# Changing an antibody Fv against a YdhG-like protein

A lysine, set between a serine and a glycine, carries its long, positively charged side chain on a loop of our target, a YdhG-like domain-containing protein from the Terrabacteria group. The binder is an antibody Fv. Every structure and outcome here comes from computation, and none is measured.

Target sequence: MATSNIDDYIAAQAESLQPVLQKIRQTIRAAAPDATEKISYGMPTFWQGTNLIHFAAFKNHIGIYPGGRAPAVFADRLKNYKTSKGTIQLPFDQPIDYQLISDIVVWRLAQQTTGGYSA

Starting design: VH: QVQLQESGPGLVKPSQTLSLTCTVSAYSVSSKVSWNWIRQHPGKGLEWIGYIWLYGNTYYNPSLKSRVTISRDTSKNQFSLKLSSVTAADTAVYYCAREGDDTQTLSWGQGTTLTVSS VL: DIQMTQSPSSLSASVGDRVTITCRASQNVINELAWYQQKPGKVPKPLIYSASNLQSGVPSRFSGSGSGTDFTLTISSLQPEDVATYFCHQDYFDYETFGAGTKLELK

The two are predicted to dock like this:
């Protein structure tokens, strides 16, 4: 059965990954203290007026789905990561850059509050 | 501002590989945006083919993925499409397009007609 | 894969009419939805980005609304130059999808 919340999602992962996933969750929560947790697309998601960020565990990396143009905006900090237009892969064979995740979330929140032509 | 010009053979025989090139001016093809190929069949809608992205990563329409290669040549400021094993169903106008910096919407070339015919 | 369903596939309207075109995404695309206009014989041009923002140079009679899965393009008072096919487009995922288009004609 698919997971219905982030607690159940993390509990279903390998024990060795659970601390990293909890720290990612805590990092996002601290950066977006008013956001709501949910599951979207089978992934842990933080929502505040729109989906802010998703993350998921894969065999050899954490997948970050930050929304917007975040991979382009943060491109200089992402040179050593695999990225697409909408995704960032953080490999397990390197320490997870929690500050990068935090900075992306802060940037996403600021992007939403831009007046005029924002949705 | 940015100008995109498609070029290609116009006519390709079935089972051959079509090869199209988009020449980019006023912007570097190495910019931190996506470089896209889109096609439009006669009298029909738009079909996204794929894009090439930062550091050469490519992403393709799942329905075409087995036949598509997109590449870029930074020395010529071009990016290219190869579509293998073409059939009459691949007859279309082919557009190249650049993602805009500010709006993320596409800026389109003028398109080039490609006909697959025996 | 994500499906983008546009309604109606075609419509006829008179000058001055309010026109509404809808787009439904089979999965949540948040606000990463654009609207394009393609006039006969021309290349597509962007109208709306991020669901509701007008592209520079687009007349204010065009507006976009919605988020998530349900989106609407509205022309508040149809003009003759608005005869075109309109496409919605998602680029939230690492692949992109166009709707099938809505052909708008004058009555």
């Amino acid at each position: 059965m698919a997971t219905s919340n982030i607690d159940d999602y993390i509990a279903a992962q390998a024990e060795s990954l659970q601390p990293v996933l909890q720290k990612i969750r805590q990092t996002i929560r601290a950066a977006a203290p008013d956001a709501t947790e949910k599951i979207s697309y089978g992934m842990p998601t933080f929502w505040q007026g729109t989906n802010l960020i998703h993350f998921a565990a894969f065999k050899n990396h954490i997948g970050i789905y930050p929304g917007g143009r975040a991979p382009a905006v943060f491109a200089d900090r992402l040179k050593n990561y695999k990225t697409s237009k909408g995704t960032i892969q953080l490999p397990f064979d390197q320490p997870i850059d929690y500050q990068l995740i935090s900075d992306i979330v802060v940037w996403r929140l600021a992007q939403q509050t831009t007046g005029g032509y924002s949705a | 501002q940015v100008q995109l010009q498609e070029s290609g053979p116009g006519l390709v025989k079935p089972s051959q590989t079509l090869s199209l090139t988009c020449t980019v001016s006023a912007y570097s093809v190495s910019s931190k945006v996506s470089w896209n190929w889109i096609r439009q069949h006669p009298g029909k809608g738009l079909e996204w083919i794929g894009y090439i992205w930062l550091y050469g990563n490519t992403y393709y329409n799942p329905s075409l993925k087995s036949r598509v290669t997109i590449s870029r040549d930074t020395s010529k400021n071009q990016f290219s499409l190869k579509l293998s094993s073409v059939t009459a169903a691949d007859t279309a106008v082919y557009y190249c397009a650049r993602e805009g910096d500010d709006t993320q919407t596409l800026s389109w070339g003028q398109g080039t007609t490609l006909t697959v015919s025996s | 894969d994500i499906q983008m369903t546009q309604s109606p596939s075609s419509l006829s309207a008179s000058v001055g009419d309010r026109v509404t075109i809808t787009c439904r995404a089979s999965q949540n695309v948040i606000n990463e939805l654009a609207w394009y206009q393609q006039k006969p014989g021309k290349v597509p041009k962007p109208l709306i980005y991020s669901a509701s923002n007008l592209q520079s140079g687009v007349p204010s009679r065009f507006s976009g609304s919605g988020s998530g899965t349900d989106f609407t393009l509205t022309i508040s008072s149809l003009q003759p130059e608005d005869v075109a096919t309109y496409f919605c487009h998602q680029d939230y995922f690492d692949y992109e999808t166009f709707g099938a288009g809505t052909k708008l004609e004058l009555k």

Binder residues are marked HC for the heavy chain or LC for the light chain, and numbering runs sequentially along each chain. Each design is made from the running best, at first the starting Fv, and compared with it.

## Aspartate in place of LC Ser52

This change adds a negative charge to CDR-L2. The starting Fv cannot be placed reliably on the target, so the serine's contacts are unknown.

With aspartate, the binder may well bind the target much as before, according to the prediction. Its placement stays uncertain, and the change is dropped.

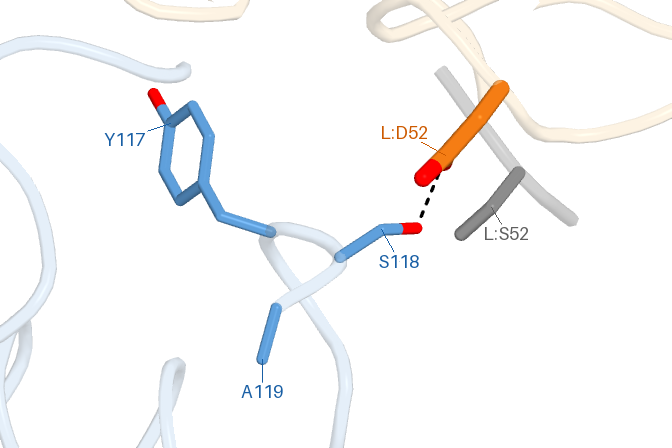
Aspartate in place of LC Ser52, with the old side chain gray, the new one orange and target Tyr117, Ser118 and Ala119 blue. Each close-up shows one of several predicted models, with close polar atoms joined by dashes; some don't hold up in repeat predictions, and the text doesn't count them.

## Histidine in place of HC Tyr51

A smaller, more polar ring replaces a CDR-H2 tyrosine whose partners are also unknown.

Carrying histidine, the Fv is predicted to be a weaker binder than the running best. No trustworthy structure emerges to explain why, and tyrosine stays.

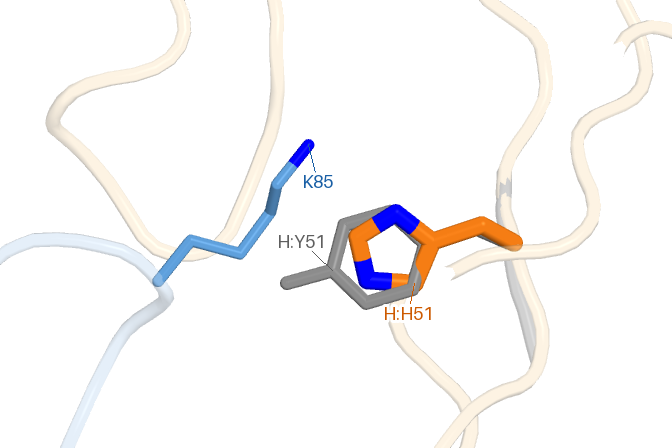
Histidine in place of HC Tyr51 near target Lys85, with the old binder laid onto the new pose.

## Threonine in place of HC Trp53

Also in CDR-H2, a large indole with no assignable contacts gives way to a short polar side chain.

Predicted binding with threonine worsens. Losing aromatic surface could matter, but the complex is too uncertain to tell. The starting Fv remains the running best.

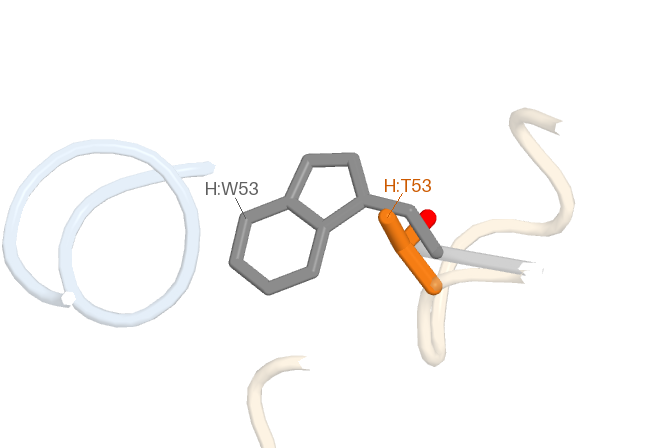
Threonine in place of HC Trp53, with the old binder laid onto the new pose and no target residue near enough to draw.

## Phenylalanine in place of LC Gln27, leucine in place of LC Phe93

CDR-L1 gains a ring while CDR-L3 gives one up. Neither old residue has known contacts.

Following these changes, the binder is expected to bind the target more tightly. A credible pose appears, with LC Phe27 against target Tyr41 and LC Leu93 against target Tyr41 and Tyr65. Nonpolar packing on these rings plausibly helps, though neither change can be credited alone. Both carry forward.

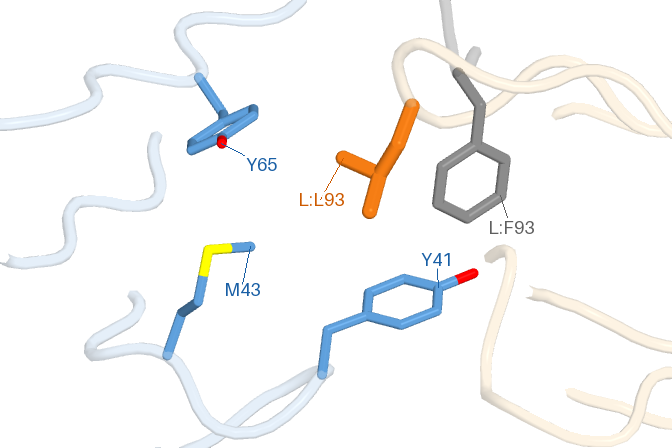
Leucine in place of LC Phe93, with target Tyr41, Met43 and Tyr65.

## Asparagine in place of HC Tyr59, serine in place of LC Asn28, isoleucine in place of LC Leu93

HC Tyr59, in CDR-H2, rests on target Thr83 and Ser84. The backbone of LC Asn28, in CDR-L1, hydrogen-bonds to target Tyr41, and LC Leu93 touches target Tyr41 and Tyr65.

Modelled binding after these changes is better than that of the running best, and all three are kept. The Fv shifts: HC Asn59 hydrogen-bonds to target Lys82 and the Thr83 backbone, LC Ser28 lies against target Tyr41, and LC Ile93 against target Tyr65. A compact amide may suit this polar loop, but contacts also form and break elsewhere, so the cause is unresolved.

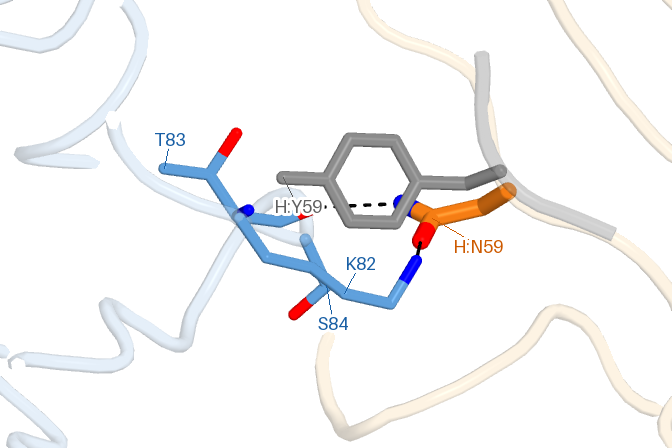
Asparagine in place of HC Tyr59 near target Lys82, Thr83 and Ser84, with the old binder laid onto the new pose.

## Tyrosine in place of HC Asn59, phenylalanine in place of LC Ile93

Two starting residues return, replacing the amide bonded to target Lys82 and Thr83 and the isoleucine on target Tyr65.

Where these changes are made, computed affinity falls sharply. The Fv no longer settles into a dependable pose. One or both rings may be too bulky, and neither is kept.

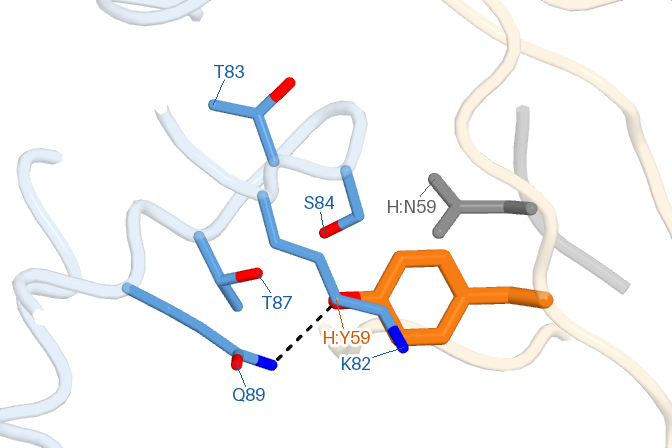
Tyrosine in place of HC Asn59, with target Lys82, Thr83, Ser84, Thr87 and Gln89.

## Glutamine in place of LC Phe27

LC Phe27, which lies against target Tyr41 and Met43, reverts to its starting identity.

With glutamine, the prediction is that the binder may well bind more avidly. LC Gln27 still touches target Tyr41 and also hydrogen-bonds to its backbone, which a phenyl ring cannot do. That bond may explain the gain, although HC contacts rearrange too. This design becomes the running best.

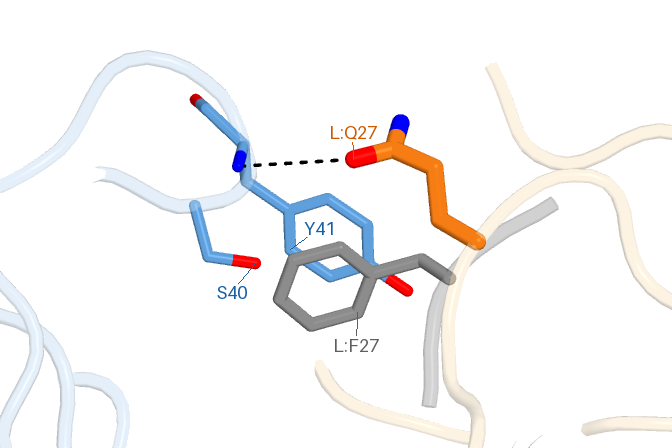
Glutamine in place of LC Phe27 near target Ser40 and Tyr41, with the old binder laid onto the new pose.

## Leucine in place of HC Asn57, methionine in place of LC Ile93

HC Asn57, in CDR-H2, touches target Lys82 and Thr83, hydrogen-bonding to the threonine's side chain and backbone. LC Ile93 now nestles among target Tyr41, His54 and Tyr65.

Carrying both changes, the Fv is probably a much weaker binder than the running best, as modelled. HC Leu57 touches target Thr83 without the hydrogen bonds, and LC Met93 retains only target Tyr65. Either loss could be responsible, and both changes are discarded.

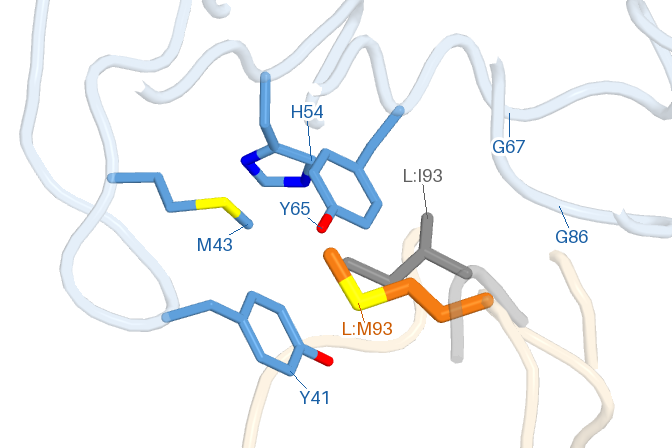
Methionine in place of LC Ile93, with target Tyr41, Met43, His54 and Tyr65.

## Aspartate in place of HC Gln104

This CDR-H3 glutamine leans on target Arg69 and hydrogen-bonds to it.

Predicted binding with aspartate roughly holds. The charge complements arginine, but the shorter side chain only grazes it. New contacts elsewhere, including HC Tyr55 on target Ala75, may offset the lost bond. Glutamine stays.

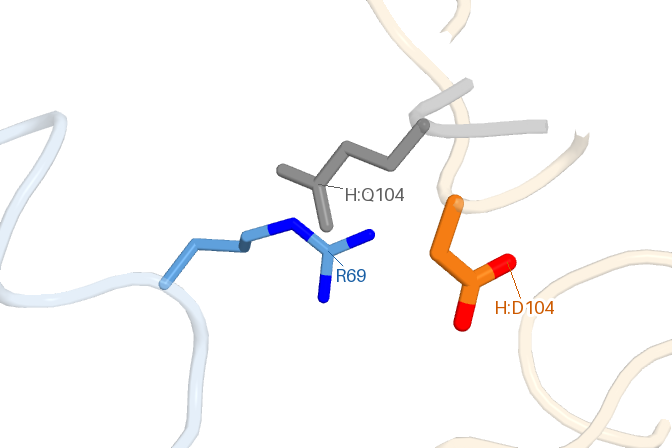
Aspartate in place of HC Gln104, with target Arg69.

## Histidine in place of LC Asn31, alanine in place of LC Asp91, phenylalanine in place of LC Ile93

LC Asn31, in CDR-L1, has no lasting target contact. In CDR-L3, LC Asp91 forms salt bridges with target Arg69 and Lys85, while LC Ile93 meets target Tyr41, His54 and Tyr65.

Following these changes, the binder is expected to bind far less tightly. The pose moves, and LC His31, Ala91 and Phe93 merely brush target Tyr41, Lys85 and Ser84, respectively. The missing salt bridges are a likely cost, but their effect cannot be separated from the lost packing. None of the changes is kept.

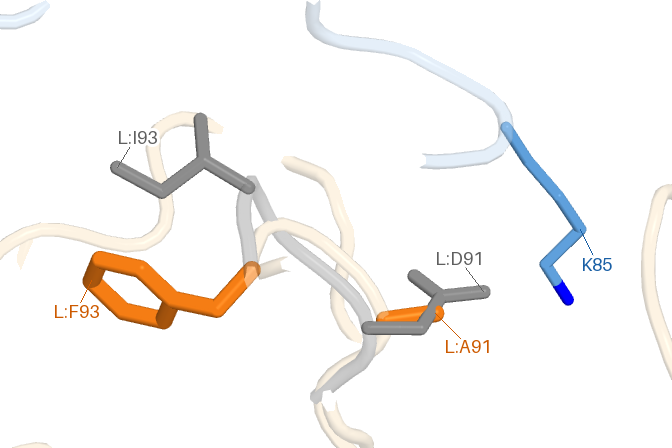
Phenylalanine in place of LC Ile93 and alanine in place of LC Asp91 near target Lys85, with the old binder laid onto the new pose.

## Leucine in place of LC Tyr92

This CDR-L3 tyrosine sits against target Tyr41 and Gly67 and hydrogen-bonds to target His54.

Computed binding after this change is far worse than that of the running best. In an altered pose, LC Leu92 contacts target Tyr65 and Thr87, and its backbone bonds to target Ser84. Some CDR-H2 contacts disappear as well, suggesting that the tyrosine's ring and hydroxyl help orient the whole Fv. Tyrosine is retained.

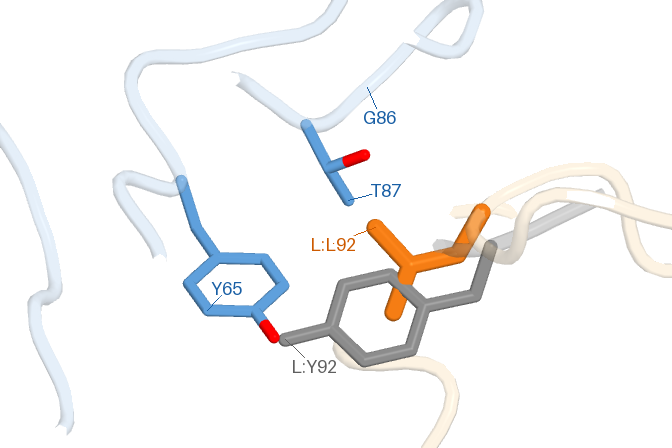
Leucine in place of LC Tyr92 near target Tyr65, Gly86 and Thr87, with the old binder laid onto the new pose.

## Leucine in place of HC Glu99, tryptophan in place of LC Ile30

HC Glu99, in CDR-H3, forms salt bridges with target Arg69 and Lys85. LC Ile30, in CDR-L1, just skims target Thr50, Asn51, Gly68 and Arg108.

Where these changes are made, predicted affinity drops steeply. LC Trp30 presses against target Thr50 and Arg108 and hydrogen-bonds to the threonine. HC Leu99 still touches target Lys85 but cannot pair with its charge. The lost salt bridges may outweigh the added packing, though the tryptophan could carry its own cost. Both changes are dropped.

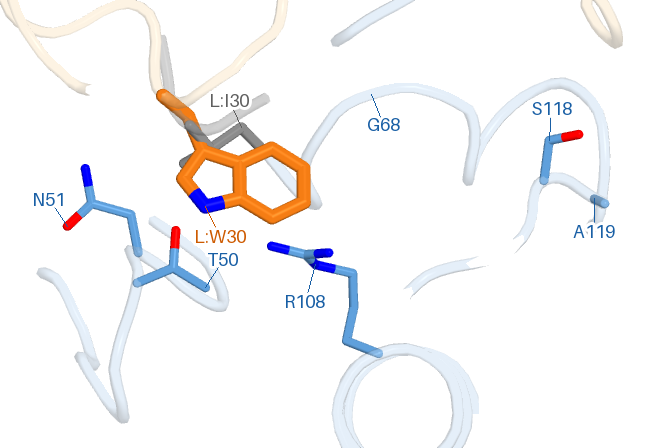
Tryptophan in place of LC Ile30, with target Thr50, Asn51, Gly68 and Arg108.

## Methionine in place of LC Asp94

This CDR-L3 aspartate makes only glancing contact with target Tyr65 and Thr87.

With methionine, the modelled binder may well bind the target more avidly. LC Met94 settles against target Met43 and Tyr65, and the LC Ile93 backbone gains a hydrogen bond to target Thr87. A flexible nonpolar chain probably suits this patch better than an acid with no salt bridge to the target. The change carries forward.

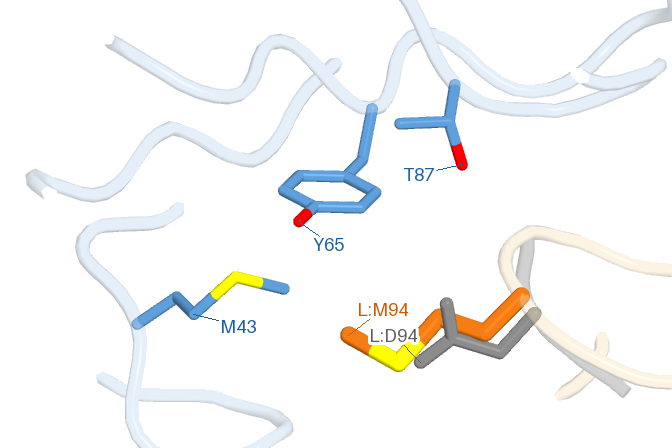
Methionine in place of LC Asp94, with target Met43, Tyr65 and Thr87.

## Threonine in place of HC Tyr55

HC Tyr55, in CDR-H2, spans target Ala75, Leu78 and Lys79 and hydrogen-bonds to the Ala75 backbone.

Carrying threonine, the Fv is predicted to be a weaker binder than the running best. HC Thr55 makes no consistent target contact, presumably because it is too short. Tyrosine stays.

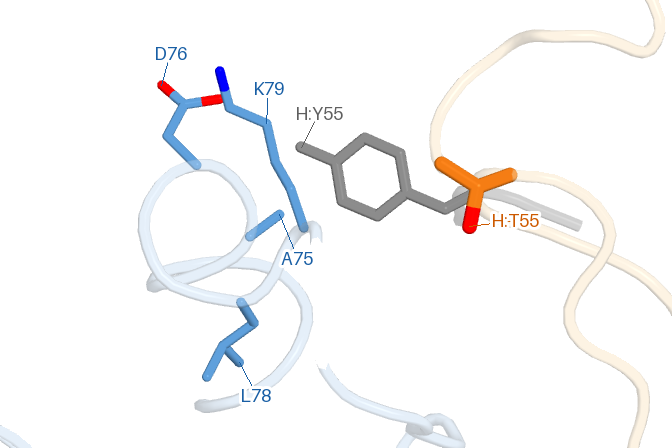
Threonine in place of HC Tyr55, with target Ala75, Asp76, Leu78 and Lys79.

## Tryptophan in place of HC Tyr55, tyrosine in place of LC Ser28

Both side chains grow. HC Tyr55 covers target Ala75, Leu78 and Lys79, and the LC Ser28 backbone bonds to target Tyr41.

Computed binding with this pair worsens greatly. LC Tyr28 keeps the backbone bond and reaches target Trp47 and Asn51. HC Trp55 touches target Ala75 and Lys79 but loses Leu78 and the hydrogen bond, while HC Asn57 loses contacts with target Lys82 and Thr83. The indole may disturb CDR-H2, though neither change is tested alone. Neither is kept.

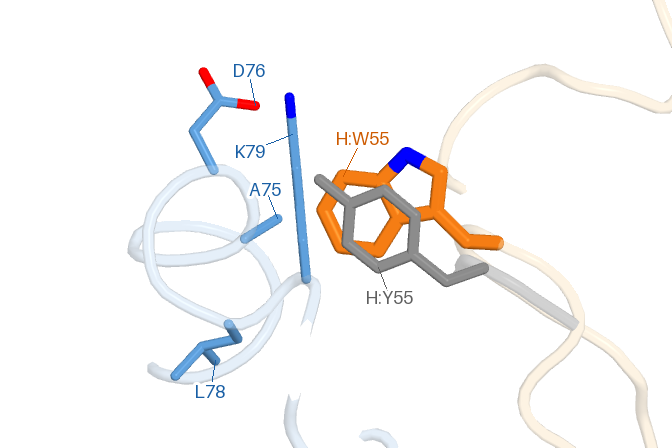
Tryptophan in place of HC Tyr55, with target Ala75, Asp76, Leu78 and Lys79.

## The resulting design

The overall best has asparagine in place of HC Tyr59, serine in place of LC Asn28, isoleucine in place of LC Phe93 and methionine in place of LC Asp94. It is predicted to bind far better than the starting Fv, and its interface is modelled with confidence.

Final design: VH: QVQLQESGPGLVKPSQTLSLTCTVSAYSVSSKVSWNWIRQHPGKGLEWIGYIWLYGNTNYNPSLKSRVTISRDTSKNQFSLKLSSVTAADTAVYYCAREGDDTQTLSWGQGTTLTVSS VL: DIQMTQSPSSLSASVGDRVTITCRASQSVINELAWYQQKPGKVPKPLIYSASNLQSGVPSRFSGSGSGTDFTLTISSLQPEDVATYFCHQDYIMYETFGAGTKLELK

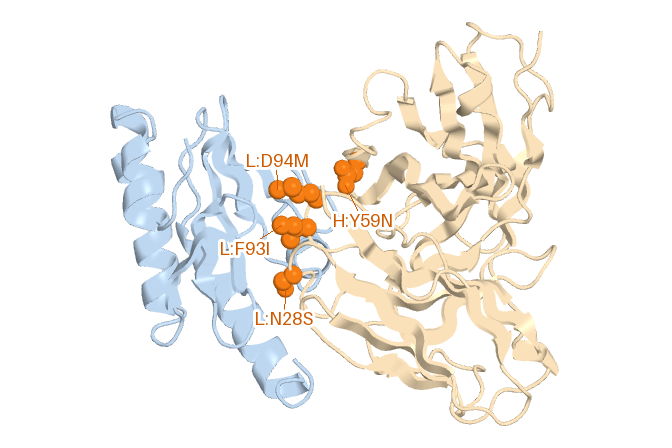
The whole final complex, with the target pale blue, the binder pale orange and side chains that differ from the start as orange spheres.

## What this target wants from a binder

The predictions favor acids within reach of target Arg69 and Lys85. HC Glu99 and LC Asp91 pair with both, supported by LC Glu32 at the arginine and LC Glu96 at the lysine.

Around target Tyr41, Met43, His54 and Tyr65, they favor a closely fitted CDR-L3: aromatic, hydrogen-bonding LC Tyr92, branched LC Ile93 and flexible, nonpolar LC Met94. Beside these, LC Gln27 offers an amide to the target backbone.

Along the stretch from target Pro71 to Lys85, they favor the rings of HC Tyr51, Trp53 and Tyr55, together with the small amides of HC Asn57 and Asn59.

Single changes argue against shrinking those HC rings or LC Tyr92. With less certainty, combined changes argue against removing the charge of HC Glu99 or LC Asp91, making HC Asn57 nonpolar, enlarging HC Tyr55, or putting phenylalanine or methionine in place of LC Ile93. Throughout, the predictions favor added packing that leaves the salt bridges intact.